The target is the pentacotripeptide-repeat region of a PRORP domain-containing protein from Acer: MTEKGLIPETNSYTSLIAGFSRIGEMKKAWKLFNEMQWRGCSPNAVTYTCVIDGFCKLQLMDIARSLVDEMNRNNITPDVVTYNTLMAWYQRLGDFEKAHNLFIEMKKSGILPDDIICRTLGLHAGENN

The starting binder is a nanobody of 126 residues: DVQLVESGGGLVQAGGSLRLSCAASGFTYDGSVEYWGRQAPGKGREWVSGIDEDDGSTAYASSVKGRFTISRDNAKNTLYLQMNNLKPEDTALYYCVKREVRIRGSGGKSRILEYWGQGTQVTVSS

In silico complex, binder last:
Amino acid sequence: MTEKGLIPETNSYTSLIAGFSRIGEMKKAWKLFNEMQWRGCSPNAVTYTCVIDGFCKLQLMDIARSLVDEMNRNNITPDVVTYNTLMAWYQRLGDFEKAHNLFIEMKKSGILPDDIICRTLGLHAGENN
Amino acid sequence: DVQLVESGGGLVQAGGSLRLSCAASGFTYDGSVEYWGRQAPGKGREWVSGIDEDDGSTAYASSVKGRFTISRDNAKNTLYLQMNNLKPEDTALYYCVKREVRIRGSGGKSRILEYWGQGTQVTVSS
């Protein structure tokens, strides 16, 4: 059955999207991301982060940021992985101001950055003591 | 910019047929997704049908499967919806939607864009 009972679950879509995003096939990842929504299978934070990372690899940082805004509009809370993905890419691309602004945004949202991203930004996990 | 113009709506008796068109004009970025939606009076928007531009595969809401057929003419950049065996519950404003990633050249900001047609009214009388 192609419509009911056979619609892939969010985890199945996310796995395919992650695979295409990893290899830079963002046209396919984007198509699946929109298809899942059409079919009533809502993306979650992991799904969004996969698409965000894929667009970051293409250096389409404006698109990646727009997807974070879309997450919030759709009441899907960005998590630590979402923020770390964006911060790491901003840092890699030399946009240190945006990476720092995301770090501030993350802390204001009550999400603690992991040790890897703190080290990347020149921060220590206990610095706020 | 992309503009979407729907046509082909109207008043039809139950059991009748209509064919809707959605013509897209303007620049189209490769990587767009397109679908037909509808909105009945006092109801929320409902996804009706979509088509995969690359492999031509189609999908339908269960309420219209077997009665509606989506197709696309790439040369005319036009999306179609053939509606057969229409029922009063199909009465709605029918619209097409396109969602695209627009990549700007140097100096511009890349954006996710969503285009909506104004819609074409379909009214099915008993």
């Amino acid at each position: 059955m192609t419509e009911k009972g056979l619609i892939p679950e969010t985890n199945s879509y996310t796995s395919l999207i992650a695979g295409f995003s990893r290899i830079g096939e963002m046209k396919k990842a984007w198509k699946l991301f929109n298809e899942m929504q059409w079919r009533g299978c809502s993306p979650n934070a992991v799904t969004y982060t996969c698409v965000i990372d894929g667009f970051c690899k293409l250096q389409l940082m404006d698109i990646a940021r727009s997807l974070v805004d879309e997450m919030n509009r759709n009441n899907i809370t960005p998590d630590v992985v979402t923020y770390n993905t964006l911060m790491a890419w901003y840092q890699r691309l030399g946009d240190f101001e945006k990476a720092h602004n995301l770090f501030i945004e993350m802390k204001k949202s009550g999400i603690l950055p992991d040790d890897i991203i703190c080290r990347t930004l020149g921060l220590h996990a206990g610095e706020n003591n | 910019d992309v503009q979407l113009v729907e046509s082909g709506g109207g008043l039809v008796q139950a059991g009748g047929s209509l064919r809707l068109s959605c013509a897209a004009s303007g620049f189209t970025y490769d990587g767009s997704v397109e679908y037909w939606g509808r909105q009945a009076p006092g109801k929320g928007r409902e996804w009706v049908s979509g088509i995969d531009e690359d492999d031509g595969s189609t999908a339908y809401a269960s309420s219209v499967k077997g009665r509606f057929t989506i197709s696309r003419d790439n040369a005319k950049n036009t999306l179609y919806l053939q509606m057969n065996n229409l029922k009063p519950e199909d009465t709605a404003l029918y619209y097409c939607v396109k969602r695209e990633v627009r990549i700007r050249g140097s100096g511009g900001k890349s954006r996710i864009l969503e285009y909506w047609g104004q819609g074409t009214q379909v009214t099915v009388s008993s």

Numbering is sequential along each chain, with no antibody scheme applied. The site is mostly helical. Target W30, W38, F55, I63, L67 and the loop residue L60 offer nonpolar surface, with charged residues such as K27, K31, E35, R39, D62 and E70 among them. All structures and effects on binding are computed predictions, not measurements. Substitutions always refer to the binder, and each variant is compared with the baseline, the best design up to that point.

E34G/D54Y alters a CDR1 glutamate that grazes target W38 and a CDR2 aspartate that forms a salt bridge with target K27. The variant ranks lower. Y54 only brushes K27, so the lost charge pair is a plausible cause, although glycine may also loosen CDR1.

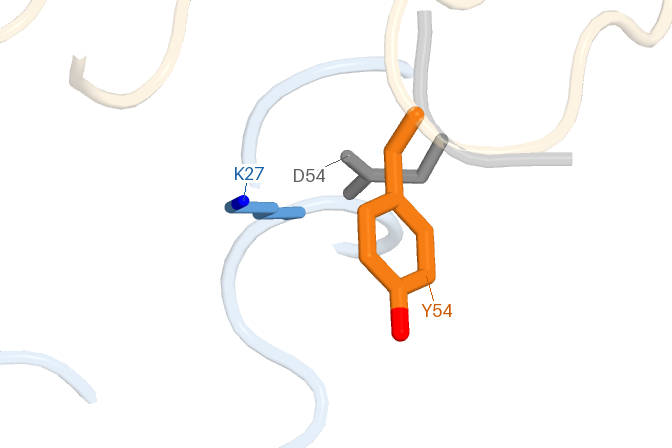
D54Y near target K27, with the old binder laid onto the new pose; in the close-ups, old side chains are gray, new ones orange and target residues blue. Dashes in these pictures mark polar contacts in a single prediction; the text counts only contacts that most of the models share.

In G50N/A59D/S110K, the original CDR2 residues lie at the edge of target W38 and R39, respectively, while S110 in CDR3 rests on target I63. Predicted affinity is about the same. N50 contacts W38, D59 pairs with R39 and K110 also reaches target L60. Binder D52 and K109, however, lose their packing against target K31 and D62, which may offset the gains.

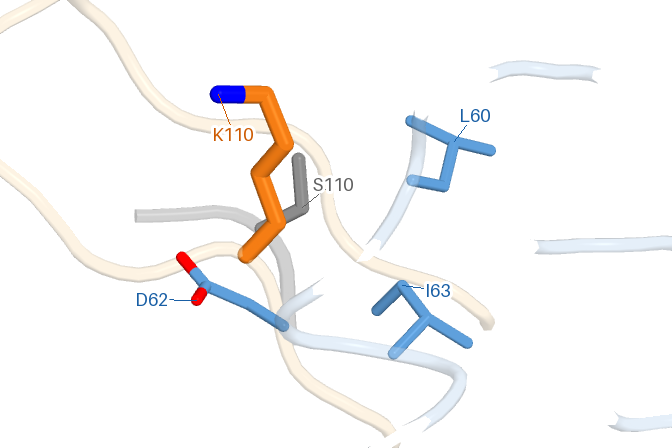
S110K with target L60, D62 and I63.

G31D/Y35F/S110A replaces a glycine whose backbone hydrogen-bonds to target W30, a tyrosine lying against target W38, and the serine on target I63. This combination ranks lower. No reliable binding geometry emerges, so contacts cannot show which substitution is responsible.

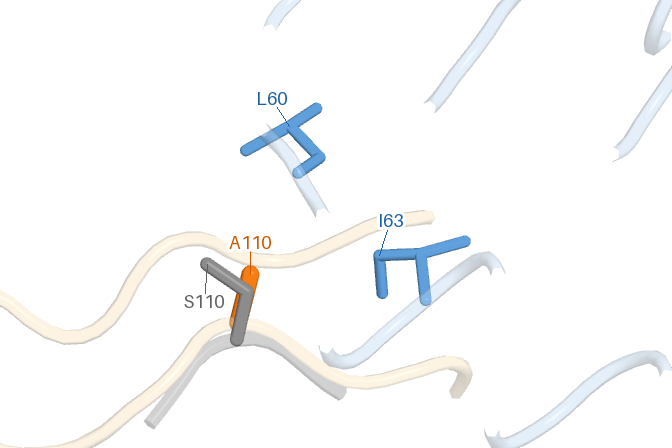
S110A with target L60 and I63.

V101L/S106D/R111A lies entirely in CDR3. V101 sits against target W30, F55 and I63, S106 has no lasting contact, and R111 skims I63. The variant is predicted to stabilize the complex and becomes the baseline. L101 keeps the same three partners, and the other two positions remain peripheral. Leucine may fill the hydrophobic patch better, but its effect cannot be separated from theirs.

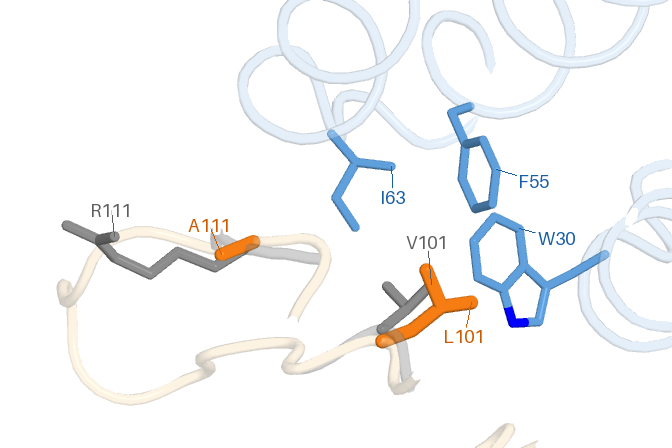
V101L and R111A with target W30, F55 and I63.

V33M/D52Y/R99N touches all three CDRs. In this baseline V33 contacts target W38, and D52 forms a salt bridge with target K31. R99 lies against target W30, hydrogen-bonds to N34 and pairs with E70. Predicted affinity decreases. M33 adds contacts with K31 and N34, while Y52 and N99 hydrogen-bond to target E35 and W30, respectively. Both salt bridges disappear, however, and the pose shifts, costing binder G31 its hydrogen bond and L101 its contact with target I63. The new neutral contacts apparently do not compensate.

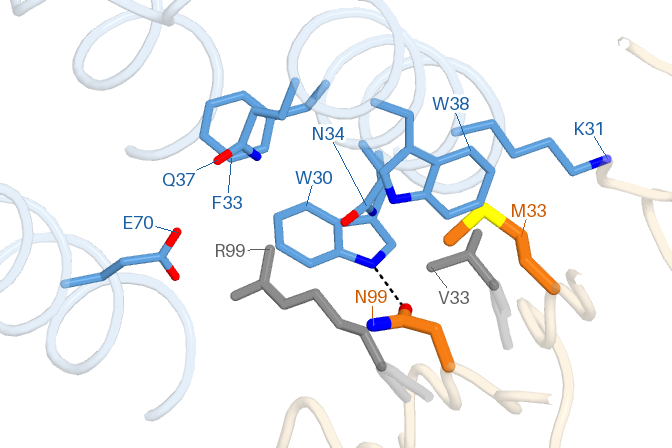
R99N and V33M with target residues including W30, N34, W38 and E70.

V33P/E34A/I103N changes the valine on target W38, its marginally involved neighbor, and a CDR3 isoleucine that covers target L60. It ranks far lower, and the binder can no longer be placed with confidence. Proline could distort CDR1 and asparagine is a poor partner for leucine, but both explanations are conjecture.

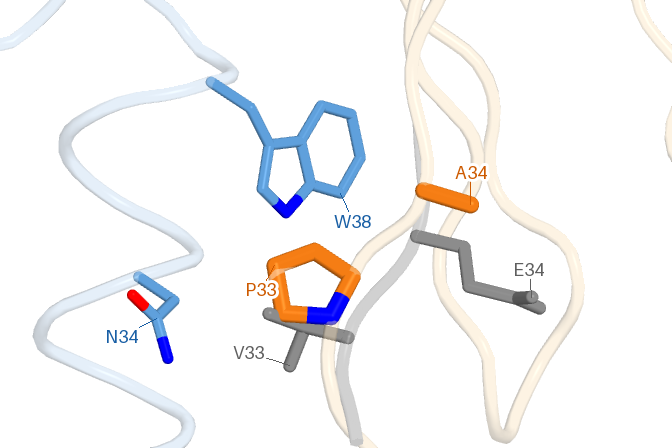
V33P and E34A with target N34 and W38.

G31F adds a side chain where the binder has offered only a backbone hydrogen bond to target W30. Predicted affinity increases, and the substitution is carried forward. The bond survives, and the ring settles against target M26, K27, W30 and F55. As the sole change, phenylalanine accounts for the gain, probably by burying nonpolar surface that glycine leaves uncovered.

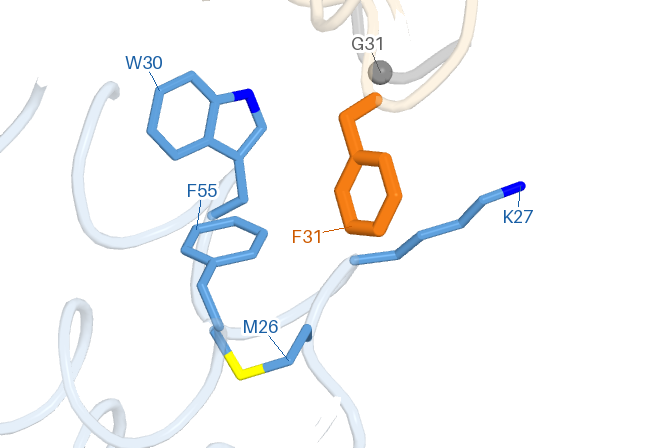
G31F with target M26, K27, W30 and F55.

D52A/R99S/I103V shortens the residues paired with target K31 and E70, along with the one on target L60. It is predicted to destabilize the complex greatly. The smaller side chains still touch K31, W30 and L60, but both salt bridges and the hydrogen bond to target N34 vanish. Binder F31 also loses its backbone bond, and I112 leaves target S66. Nonpolar contact alone seems unable to replace this polar network.

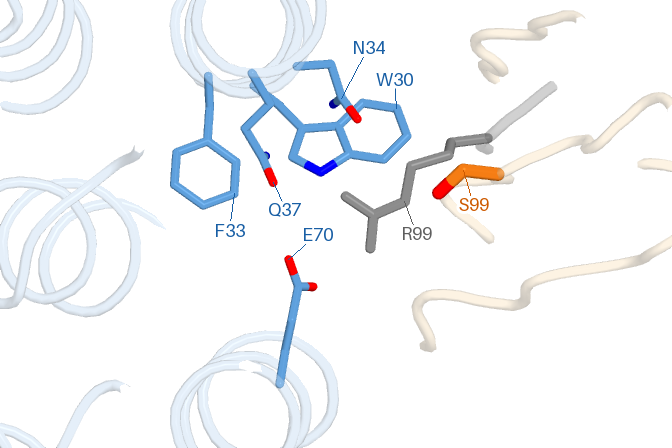
R99S with target W30, F33, N34, Q37 and E70.

D52R reverses the charge of the aspartate paired with target K31. The ranking is essentially unchanged, and the baseline stays. R52 still lies along K31 but forms its salt bridge with target E35. With both charges nearby, this position can apparently trade one partner for the other.

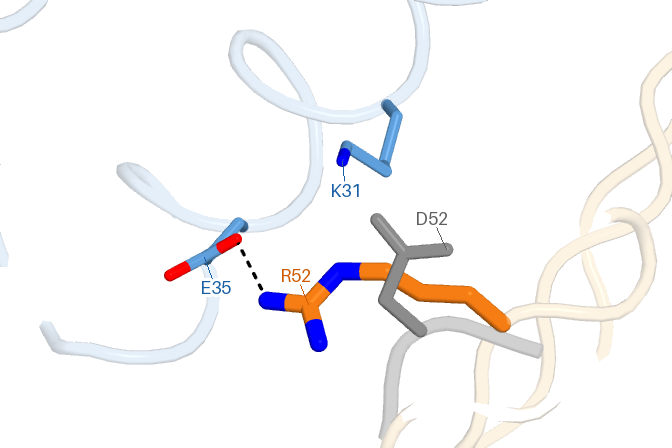
D52R with target K31 and E35.

G108L/S110Y enlarges two CDR3 residues. G108 just reaches target D62, while S110 now has a backbone hydrogen bond to D62 as well as its contact with target I63. The pair ranks lower. L108 finds no stable partner, and Y110 gains target L60 but loses the hydrogen bond. That loss, or reduced flexibility without the glycine, may explain the result.

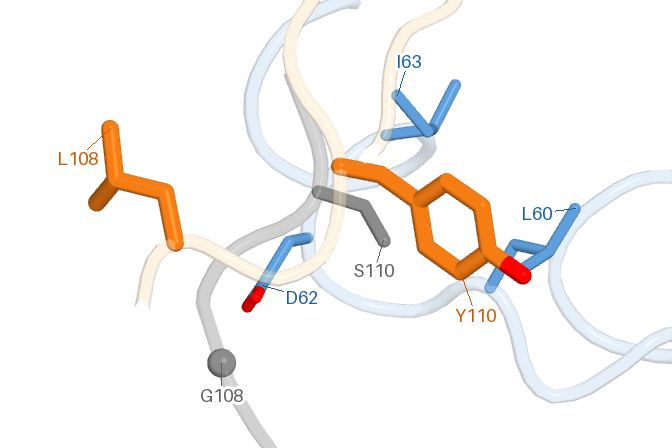
S110Y and G108L with target L60, D62 and I63.

V33I adds one carbon to a valine now nestled among target K31, N34 and W38. Predicted affinity decreases. I33 additionally reaches target W30, but the backbone bond from binder F31 to W30 is lost. In this pose the extra bulk may displace the neighboring part of CDR1.

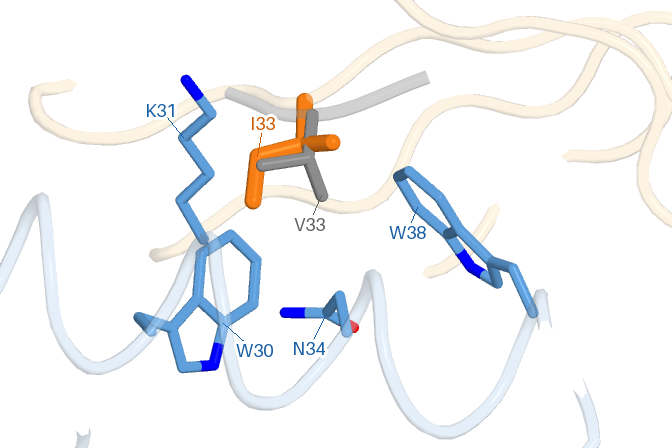
V33I with target W30, K31, N34 and W38.

F31L exchanges the ring that spans target M26, K27, W30 and F55 for a branched aliphatic group. It is predicted to destabilize the complex. Leucine retains only K27 and W30 and loses the backbone bond, suggesting that hydrophobicity is insufficient here without reach.

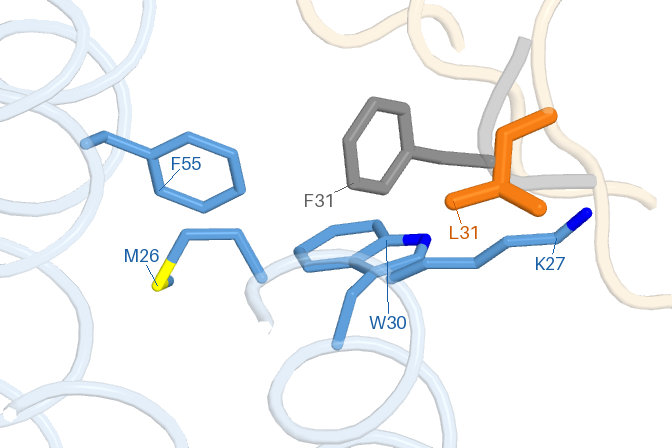
F31L with target M26, K27, W30 and F55.

Y35R/R99Y replaces the tyrosine on target W38 and the arginine that links target W30, N34 and E70. Predicted affinity decreases sharply. R35 stays against W38 and Y99 touches both tryptophans, but the polar bonds to N34 and E70 are gone. Binder F31 also loses target M26 and its backbone bond. Every variant lacking R99 ranks lower, which points to its importance, although none changes it alone.

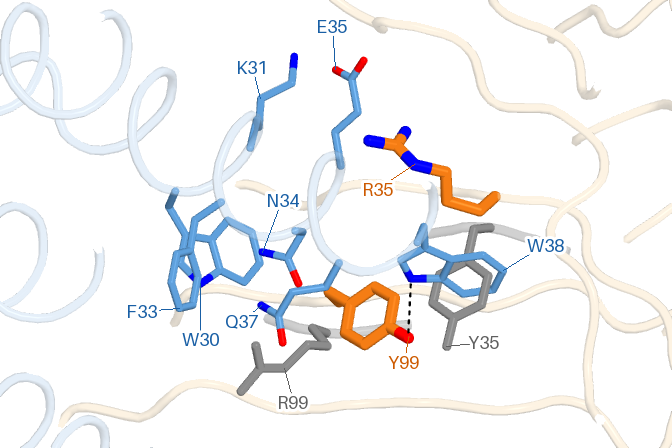
R99Y and Y35R with target residues including W30, N34, E35 and W38.

F31M/K109R again replaces the ring over target M26, K27, W30 and F55, together with a CDR3 lysine in faint contact with target D62. It ranks level with the baseline and is not kept. M31 preserves all four contacts and the backbone bond, while R109 leans on D62. A long, flexible side chain can apparently cover this patch without being aromatic.

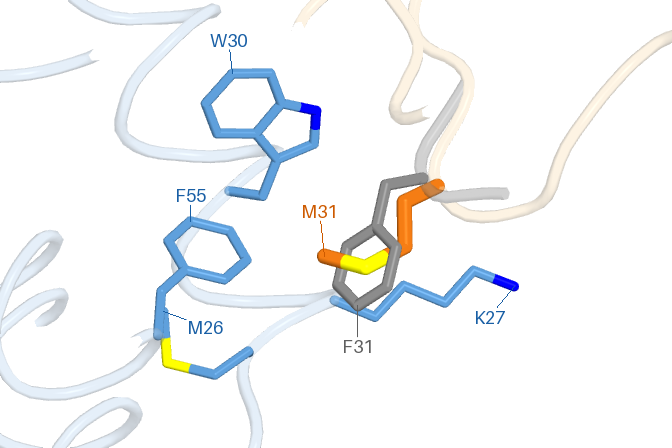
F31M with target M26, K27, W30 and F55.

G50D/R102D introduces two aspartates, one at the glycine bordering target W38 and one at a CDR3 arginine with no persistent contact. The variant ranks higher and becomes the baseline. D50 fits against W38 and forms a salt bridge with target R39, despite the like charge of target E35 nearby. This pairing is the likely benefit, though D102, which remains out of contact, could contribute through overall charge or loop shape.

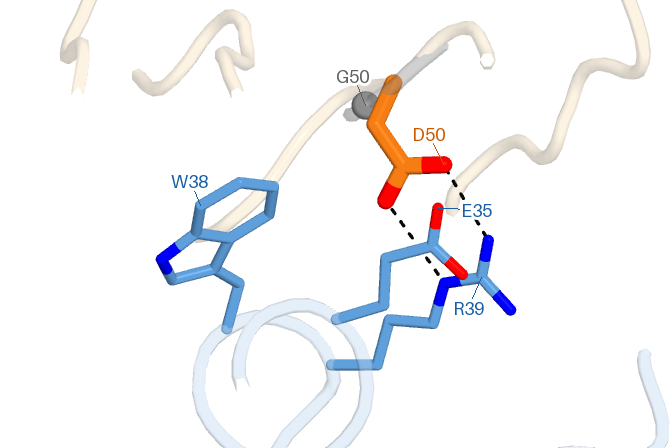
G50D with target E35, W38 and R39.

F31L/D52R/G108S alters the ring over target W30 and its neighbors, the aspartate paired with target K31, and the glycine near target D62. It is predicted to destabilize the complex. L31 keeps only target K27, and S108 has no regular partner. R52 pairs with target E35 but approaches the positive R39, while binder D54 and I112 lose target K27 and S66, respectively. The earlier result for F31L alone makes leucine the likeliest cause.

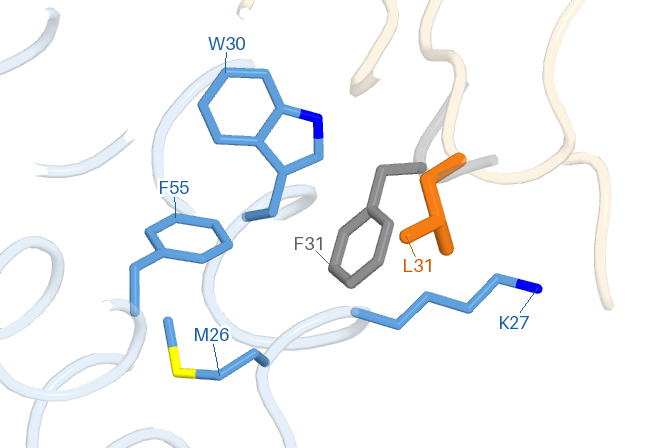
F31L with target M26, K27, W30 and F55.

V33I returns on the newer baseline, where the valine still meets target K31, N34 and W38. Predicted affinity shows no clear change, and valine is retained. I33 contacts only N34 and W38, and the backbone bond of binder F31 survives. Its cost therefore seems to depend on context, with no advantage in either background.

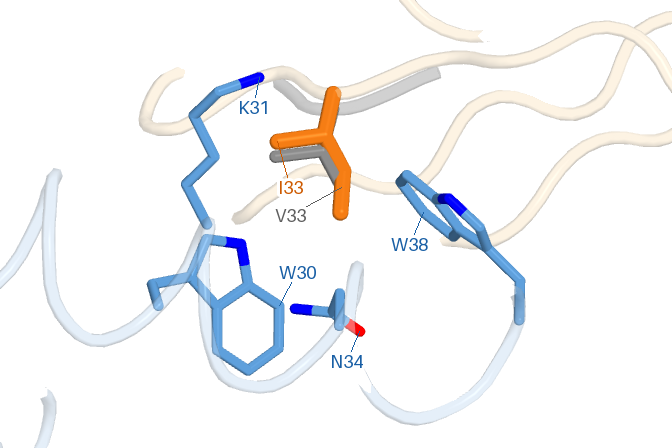
V33I with target W30, K31, N34 and W38.

The best design carries G31F/G50D/V101L/R102D/S106D/R111A and ranks far higher than the start, with a confidently predicted interface: DVQLVESGGGLVQAGGSLRLSCAASGFTYDFSVEYWGRQAPGKGREWVSDIDEDDGSTAYASSVKGRFTISRDNAKNTLYLQMNNLKPEDTALYYCVKRELDIRGDGGKSAILEYWGQGTQVTVSS

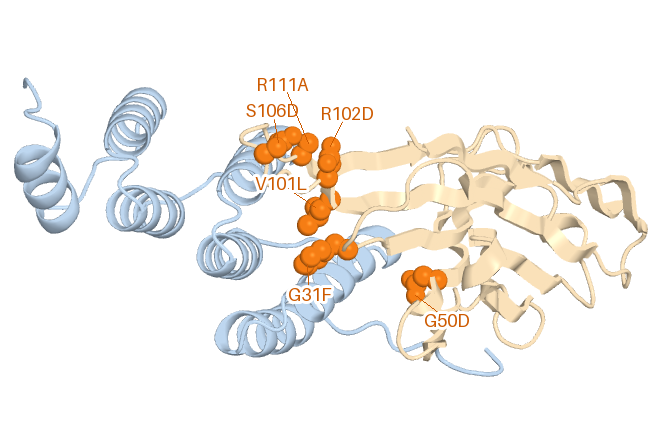
The final complex, with the target in pale blue, the binder in pale orange and side chains that differ from the start as orange spheres.

The predictions favor a binder that covers the nonpolar surface around target W30. Binder position 31 needs a far-reaching hydrophobic side chain, phenylalanine or probably methionine, with its backbone bond to W30 intact. Aliphatic residues at binder 101, 103 and 112 extend the cover over target F55, L60, I63 and L67. Target W38 is met by a compact valine at binder 33 and by the aromatic Y35 and framework W47.

Around this core, the predictions favor matched charges. Binder R99 engages target N34 and E70, D50 pairs with target R39, and E53 and D54 pair with target K27. Binder 52 can pair with target K31 as aspartate or, in the background with G50, equally well with E35 as arginine. The changes to avoid are leucine at 31, extra bulk at 33, and combinations that remove R99, abandon salt bridges without replacement, or cost the backbone bonds to target W30 and D62.